Side-chain swaps in a minibinder against the restriction alleviation protein Lar

The binder covers a surface of Lar, from the Pseudomonas syringae group, that combines loops, an extended stretch of backbone and the largely nonpolar face of a helix, with charged side chains among them. The binder itself has 76 residues in three helices. All structures and binding effects described here come from computed predictions, and none is measured.

Target sequence: MSNTPNSTELLPCPFCGQQDAFVEQLDSDASVVICQGRVGEHAACLSRGPVGLREHEVEDQPGRNAAVREWNNRAQHATAKVVLPERRLICSYEDAGFNDCIDEVAQLNGIKL

Starting binder sequence: SNAEQYQLAFMQNNVFVPMLQQLGEDGLSEKDFKIIKKGFSIIDKALRKRKYKKAKKTMSKVFKILVKALQAKQNQ

In silico complex, binder last:
Amino acid sequence: MSNTPNSTELLPCPFCGQQDAFVEQLDSDASVVICQGRVGEHAACLSRGPVGLREHEVEDQPGRNAAVREWNNRAQHATAKVVLPERRLICSYEDAGFNDCIDEVAQLNGIKL
Amino acid sequence: SNAEQYQLAFMQNNVFVPMLQQLGEDGLSEKDFKIIKKGFSIIDKALRKRKYKKAKKTMSKVFKILVKALQAKQNQ
């Protein structure tokens, strides 16, 4: 009887296309995937997957399975197409600044909000 | 809260990732890459510690850097 190891392999990065990412533990409850693919002489890609939370896993590395699952889902949806969130209700200068950025990105991408 | 975690995930997957893809490997300086990397880490940690004002402020900073870089690329 042969066992095929369960793959937790990370799919290629949706940004650089390289298969050079790894799981990093953030704290006792969470992990995240980070791409270290080279994009220049002294630079890495820096792509990060969504944070994975512990509640979805057996012990070894908190949040690893969720982080890997979210990374692999993202790699299958690789696209350069921006999808913008709704604008914030303006309660502060920070909210207004966020909305200005949304408006600029919408204009740059031909998106009507 | 859960709403703030949802917003971070949405911004990462639907806004920041595509903007980085549009910029390509030479669309950001090495300095700006480092600032964005640090910013993502700060946002992740701030949201987990419920420091929402810090997370919003840092997210806006990262967003502004990406917007300026994309504007510069499209004005070439």

Each trial makes its swaps in the incumbent, the best binder so far, and is judged against it. Swaps are carried forward only where stated.

Trial 1 changes proline 18 to phenylalanine and glutamine 74 to leucine. The proline, in helix 1, rests on target Ala80, Lys81 and Val82, and the glutamine, in helix 3, on target Leu108. With these swaps, predicted affinity falls sharply. No reliable bound arrangement emerges, so contacts cannot show which swap is responsible.

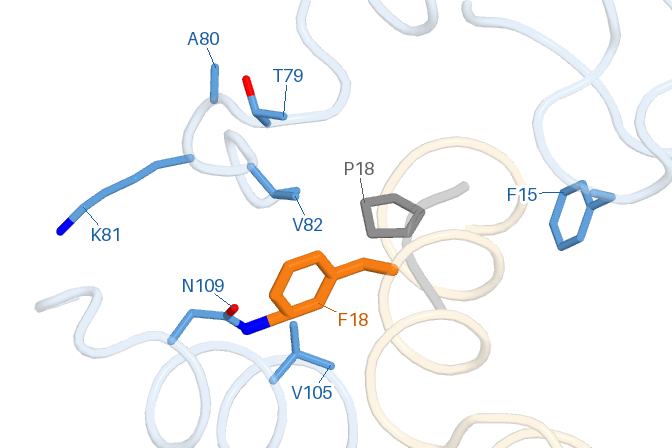
Proline 18 to phenylalanine beside target Ala80, Lys81 and Val82, with the old side chain gray, the new one orange and target residues blue. In every panel, a dashed line is a polar contact in that particular model; the text counts only contacts that most of the models share.

Trial 2 changes glutamine 7 to leucine, early in helix 1, where the glutamine only grazes target Phe98. When binding is modelled, the result is a loss relative to the incumbent. The variant's placement is uncertain, leaving the loss unexplained.

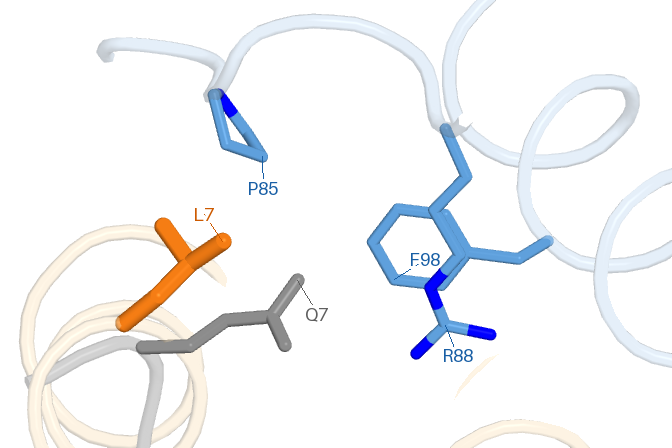
Glutamine 7 to leucine, with target Pro85, Arg88 and Phe98.

Trial 3 changes phenylalanine 10 to tyrosine and lysine 37 to leucine. The helix 1 ring lies against target Val83, Leu84 and Pro85, and the helix 2 lysine against target Leu46. There is reason to expect weaker binding. No dependable complex is predicted. A hydroxyl may be costly among nonpolar neighbours, but either swap could be the cause.

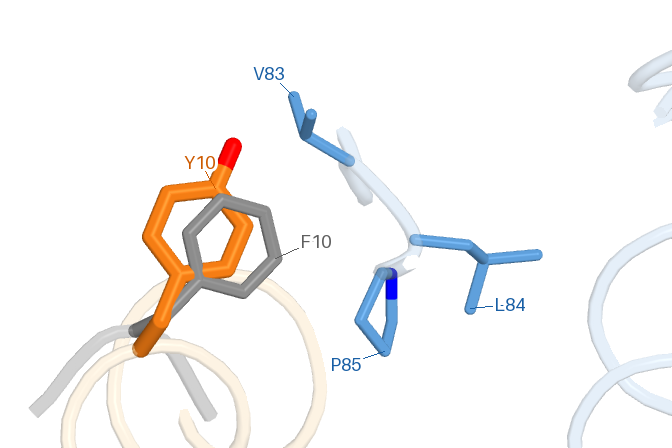
Phenylalanine 10 to tyrosine, with target Val83, Leu84 and Pro85.

Trial 4 changes proline 18 to phenylalanine alone, at its seat on target Ala80, Lys81 and Val82. This variant is predicted to be a much weaker binder than the incumbent. Its contacts are unresolved, but this swap suffices for a large loss. The compact proline probably fits where a projecting aromatic ring cannot.

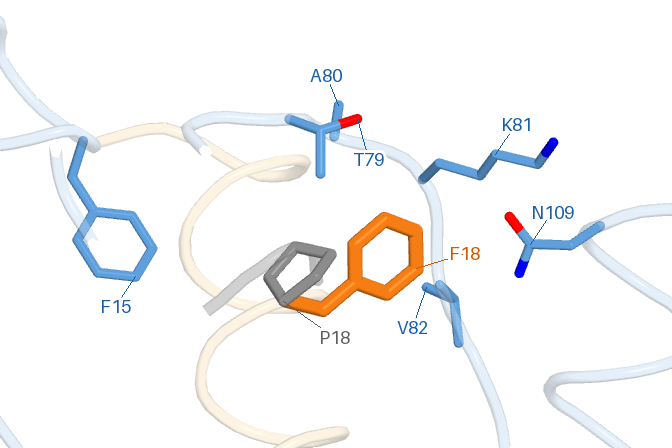
Proline 18 to phenylalanine, with target Phe15, Ala80, Lys81 and Val82.

Trial 5 changes valine 17 to phenylalanine and glutamine 21 to tryptophan, both in helix 1. The valine touches target Phe15 and Arg74, while the glutamine hydrogen-bonds to the backbone of target Pro14 and Ala80. The predicted direction of binding is steeply downward. No trustworthy structure results, though two bulky rings a turn apart may crowd the target's loops.

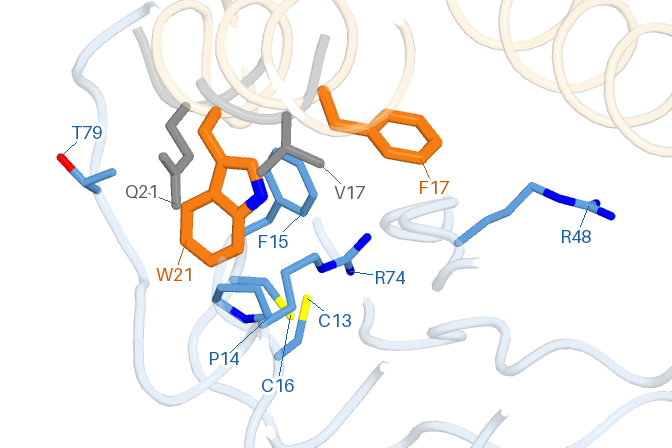
Valine 17 to phenylalanine and glutamine 21 to tryptophan, with target Pro14, Phe15 and Arg74.

Trial 6 changes valine 15 to tryptophan, where helix 1 meets target Leu84. With this swap, computed affinity drops a long way. The binder cannot be placed with confidence, but the indole may be too large for the space valine occupies.

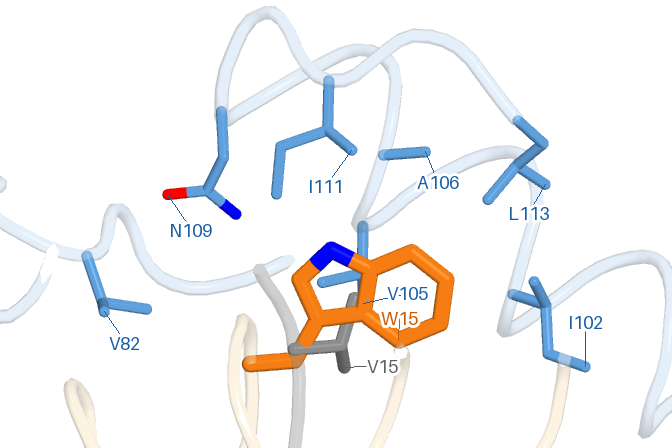
Valine 15 to tryptophan, with target Val82, Ile102 and Val105.

Trial 7 changes asparagine 13 to lysine and phenylalanine 16 to histidine in helix 1. The asparagine lies against target Arg74, and the phenylalanine has no lasting target contact. Modelled binding shows a large loss relative to the incumbent. Repulsion between lysine and arginine is plausible, but the geometry is uncertain and neither swap is isolated.

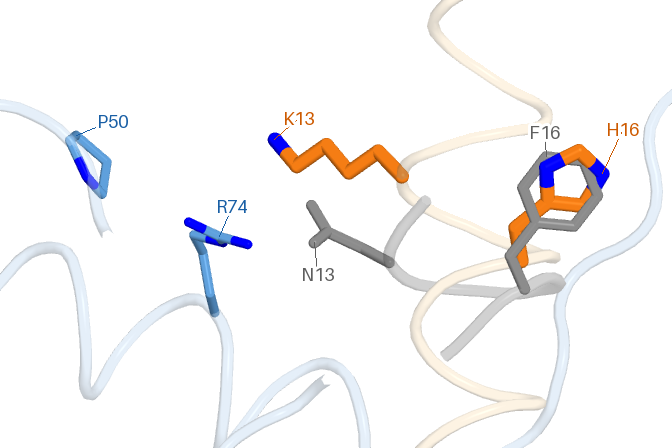
Asparagine 13 to lysine and phenylalanine 16 to histidine, with target Pro50 and Arg74.

Trial 8 changes asparagine 13 to tyrosine, again beside target Arg74. There is reason to expect far weaker binding. No convincing complex is available to explain this, although the site may prefer a small polar side chain.

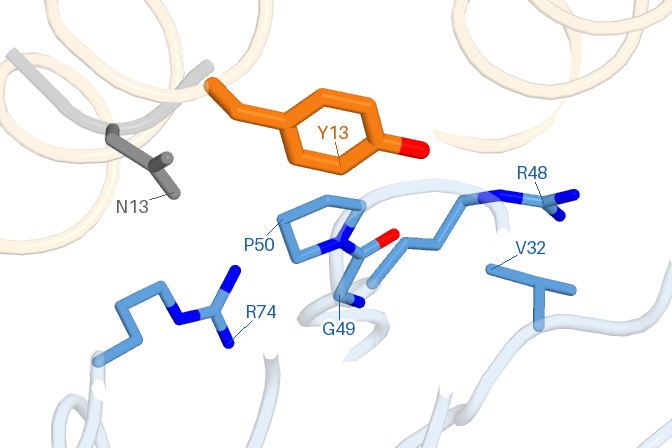
Asparagine 13 to tyrosine, with target Arg48, Pro50 and Arg74.

Trial 9 changes proline 18 to tryptophan, over target Ala80, Lys81 and Val82. The variant is computed to be a far weaker binder than the incumbent. Its contacts are unknown, but the parallel with phenylalanine suggests that proline's small ring, or the shape it gives the helix, matters here.

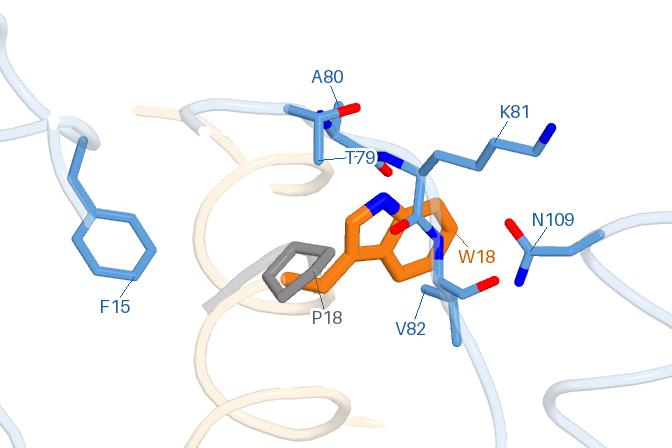
Proline 18 to tryptophan, with target Ala80, Lys81 and Val82.

Trial 10 changes arginine 48 to methionine in helix 2, where the arginine forms a salt bridge with target Asp27. The predicted direction of binding is steeply upward. Methionine settles on target Val51 and Leu53, and the binder shifts. Its Gln12 gains a hydrogen bond to target Arg74 and its Asn13 meets target His77, while its Val17 and Gln21 leave target Phe15. Covering a nonpolar patch with a flexible, uncharged chain is probably worth more than a salt bridge that competes with water. This variant becomes the incumbent.

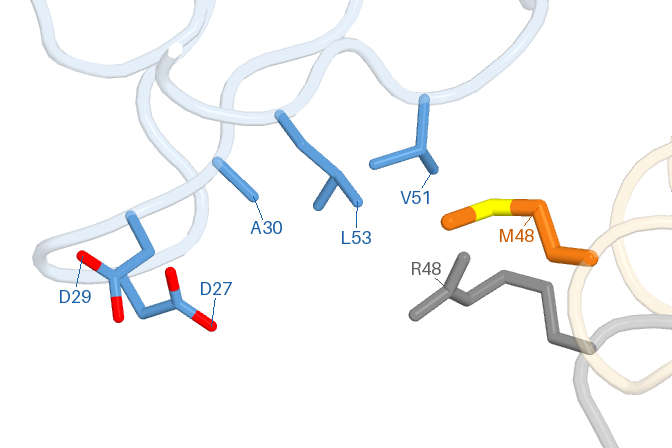
Arginine 48 to methionine, with target Asp27, Val51 and Leu53.

Trial 11 changes leucine 20 to isoleucine and glutamine 21 to arginine in helix 1. In the incumbent, the leucine touches target Phe15, while the glutamine touches target Ala78 and hydrogen-bonds to the backbone of target Pro14. With these swaps, predicted affinity rises. Isoleucine keeps the leucine's contact. Arginine lies along target Pro14, Cys16 and Ala78 and hydrogen-bonds to the backbone of target Phe15. The binder shifts, bringing helix 3 onto target Phe98 and Cys101 and taking its Lys56 away from the like charge of target Arg88. Arginine's reach may help, though its share cannot be separated. Both swaps are carried forward.

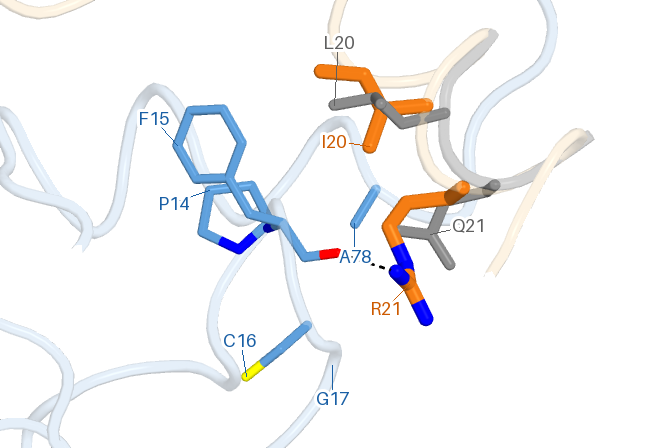
Leucine 20 to isoleucine and glutamine 21 to arginine, with target Pro14, Phe15, Cys16 and Ala78.

Trial 12 changes valine 15 to tryptophan in this new incumbent, where the valine still touches target Leu84. When binding is modelled, the result is a loss. Tryptophan reaches target Ile102, Val105, Ala106, Ile111 and Leu113, but the binder moves, and its Phe10 and Met11 leave target Pro85. The large ring apparently finds room at the expense of its neighbours' packing.

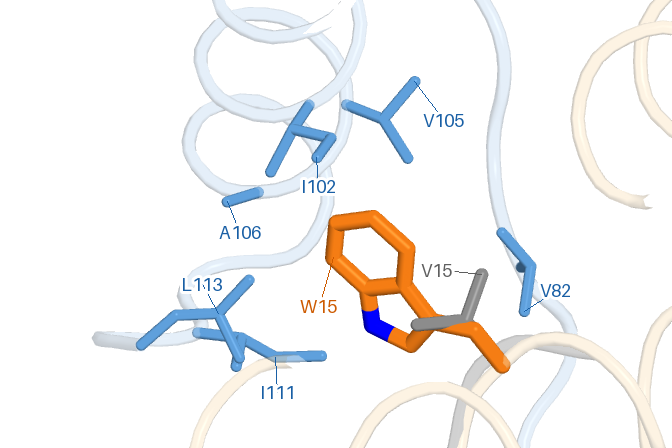
Valine 15 to tryptophan, with target Ile102, Val105, Ile111 and Leu113.

Trial 13 changes phenylalanine 40 to tyrosine and methionine 48 to phenylalanine in helix 2. The old ring touches target Phe15 and Arg74, and the methionine target Val51 and Leu53. There is reason to expect much weaker binding. Tyrosine moves to target Leu46, while the new phenylalanine keeps target Val51 but exchanges Leu53 for Asp27 and Ala30. Either rearrangement could be costly.

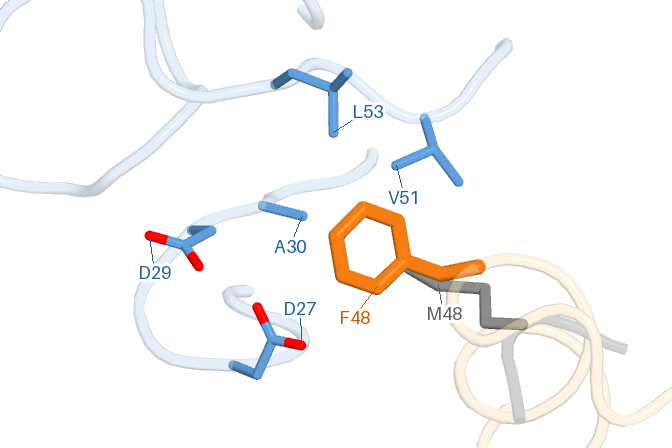
Methionine 48 to phenylalanine, with target Asp27, Ala30, Val51 and Leu53.

Trial 14 changes methionine 11 to glutamate and isoleucine 20 to phenylalanine in helix 1. The methionine contacts target Pro85 and Phe98, and the isoleucine target Phe15. The variant is predicted to be a far weaker binder than the incumbent. Phenylalanine keeps the isoleucine's contact. Glutamate leaves target Phe98 and hydrogen-bonds to the backbone of target Glu86, close to that residue's negative charge. The binder shifts, and its Asn14 loses a backbone hydrogen bond to target Val83. Charge at a nonpolar site is a plausible cause, but the added ring may contribute.

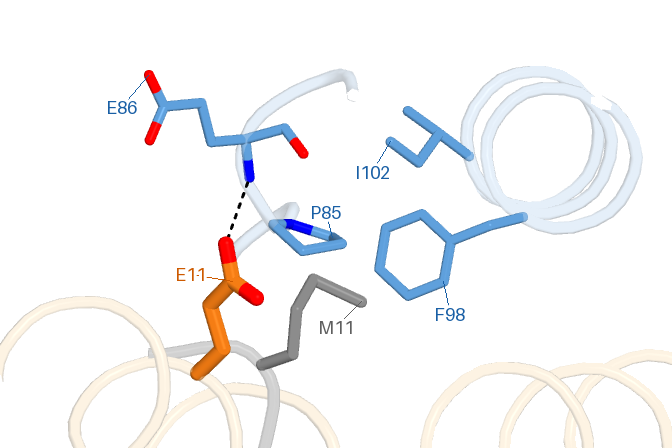
Methionine 11 to glutamate, with target Pro85, Glu86 and Phe98.

Trial 15 changes arginine 21 to lysine. The arginine lies on target Pro14, Cys16 and Ala78 and hydrogen-bonds to the backbone of target Phe15. The predicted direction of binding is downward. Lysine retains the hydrogen bond but trades that packing for target Ala80. Since the charge is unchanged, arginine's advantage probably comes from its length and broad, flat end.

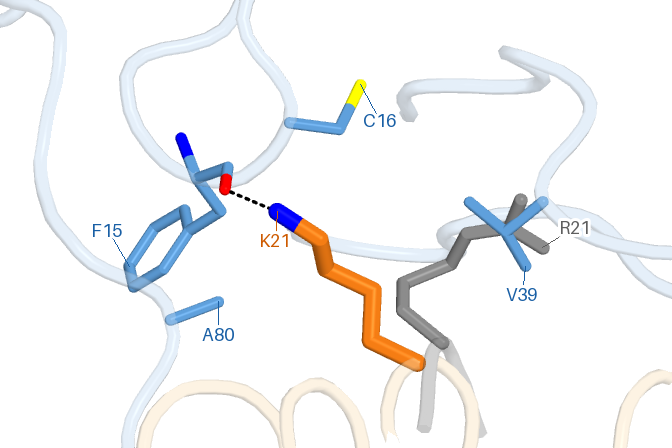
Arginine 21 to lysine, with target Phe15, Cys16 and Ala80.

Trial 16 changes glutamine 7 to lysine and glutamate 25 to asparagine. The glutamine now brushes target Leu89, and the glutamate, in the loop after helix 1, has no persistent target partner. With these swaps, computed affinity falls. Lysine forms a salt bridge with target Asp103, and asparagine makes a backbone hydrogen bond with target Glu41. The binder shifts, however, and its Phe10 and Met11 leave target Pro85. The new polar links seem not to repay the lost packing.

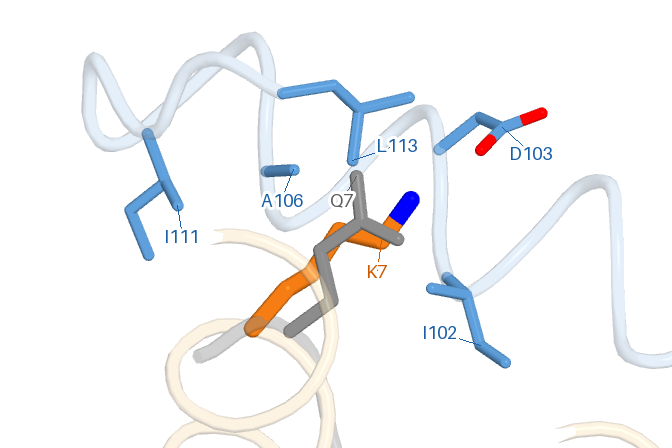
Glutamine 7 to lysine, with target Asp103 and Leu113.

Trial 17 changes asparagine 13 to aspartate and proline 18 to alanine. The asparagine touches target His77, and the proline target Ala80, Lys81 and Val82. Modelled binding shows a large loss relative to the incumbent. Aspartate gains a salt bridge with target Arg74, but alanine keeps only target Val82. The binder shifts, breaking the backbone bond between its Asn14 and target Val83. The pair probably unseats helix 1, though neither swap is tested alone.

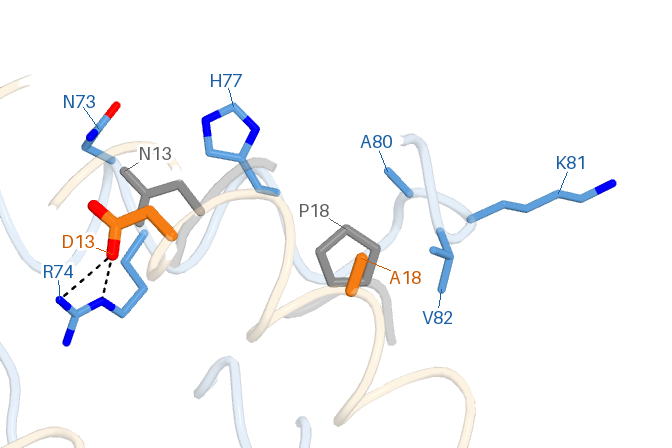
Asparagine 13 to aspartate and proline 18 to alanine, with target Arg74, His77 and Val82.

Trial 18 changes asparagine 13 to leucine and glutamine 22 to tyrosine in helix 1. The asparagine rests on target His77, and the glutamine skims target Val82 and Asn109. There is reason to expect weaker binding. Leucine scarcely reaches target Arg48, and tyrosine finds no stable partner. The binder moves, drawing its Phe10 and Met11 off target Pro85, which may account for the loss.

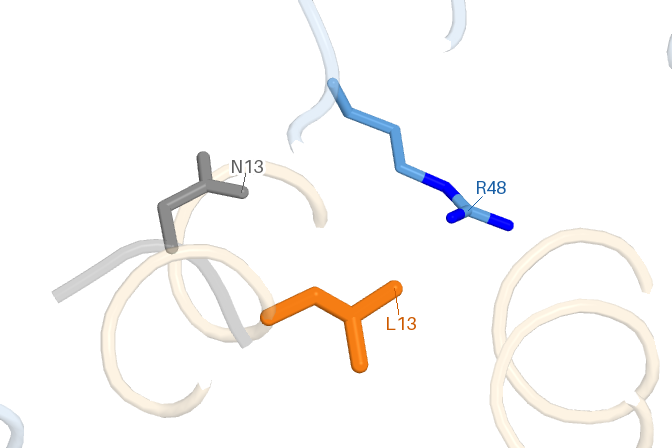
Asparagine 13 to leucine, with target Arg48.

Trial 19 changes phenylalanine 40 to tyrosine alone, where the ring meets target Phe15 and Arg74. The variant is predicted to be a much weaker binder than the incumbent. Tyrosine lies instead on target Leu46 and Arg48, suggesting that the original site cannot accommodate a hydroxyl. This swap could explain trial 13 by itself, so the effect of phenylalanine at binder position 48 remains open.

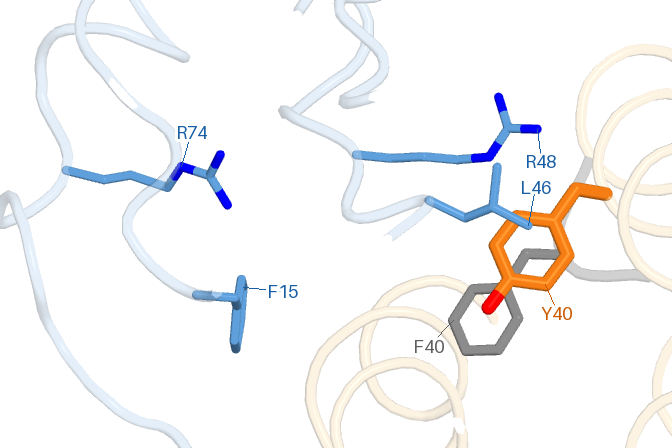
Phenylalanine 40 to tyrosine, with target Phe15, Leu46, Arg48 and Arg74.

The best design overall is that of trial 11, combining leucine 20 to isoleucine, glutamine 21 to arginine and arginine 48 to methionine. It is predicted to bind far better than the starting design, and its interface is modelled with confidence.

Final binder sequence: SNAEQYQLAFMQNNVFVPMIRQLGEDGLSEKDFKIIKKGFSIIDKALMKRKYKKAKKTMSKVFKILVKALQAKQNQ

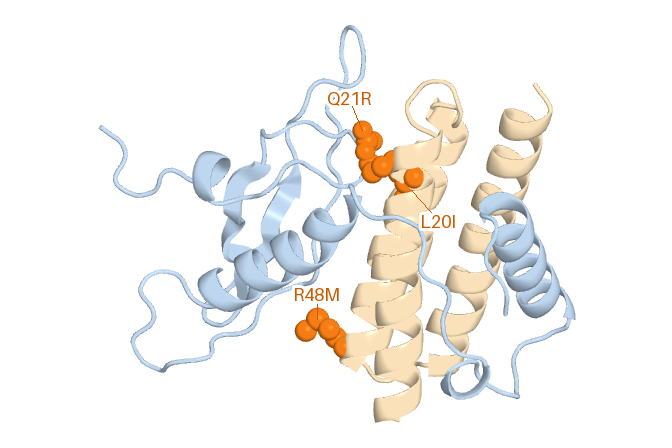
The whole final complex, with the target pale blue, the binder pale orange and the side chains that differ from the start as orange spheres.

The predictions favor a binder whose helix 1 lies closely along the target stretch from Ala80 to Pro85. This fit uses nonpolar Phe10 and Met11, compact Val15 and Pro18, and a backbone hydrogen bond from Asn14, all on the binder, and no variant replacing its Asn13 does as well. At binder position 21, arginine is favored over lysine against the loop around target Phe15, a residue that binder Ile20 also touches. Helix 2 does best with phenylalanine at position 40 and flexible, nonpolar methionine at position 48, over target Val51 and Leu53. In helix 3, binder Phe63, Val67 and Leu70 cover the target helix from Phe98 to Leu108, although no trial varies them.

The predictions disfavor large aromatic rings at binder positions 13, 15 and 18, a hydroxyl on the ring at position 40 and, less certainly, a negative charge at position 11. They also disfavor new contacts, even salt bridges, that come at the price of pulling helix 1 away from target Val83 and Pro85.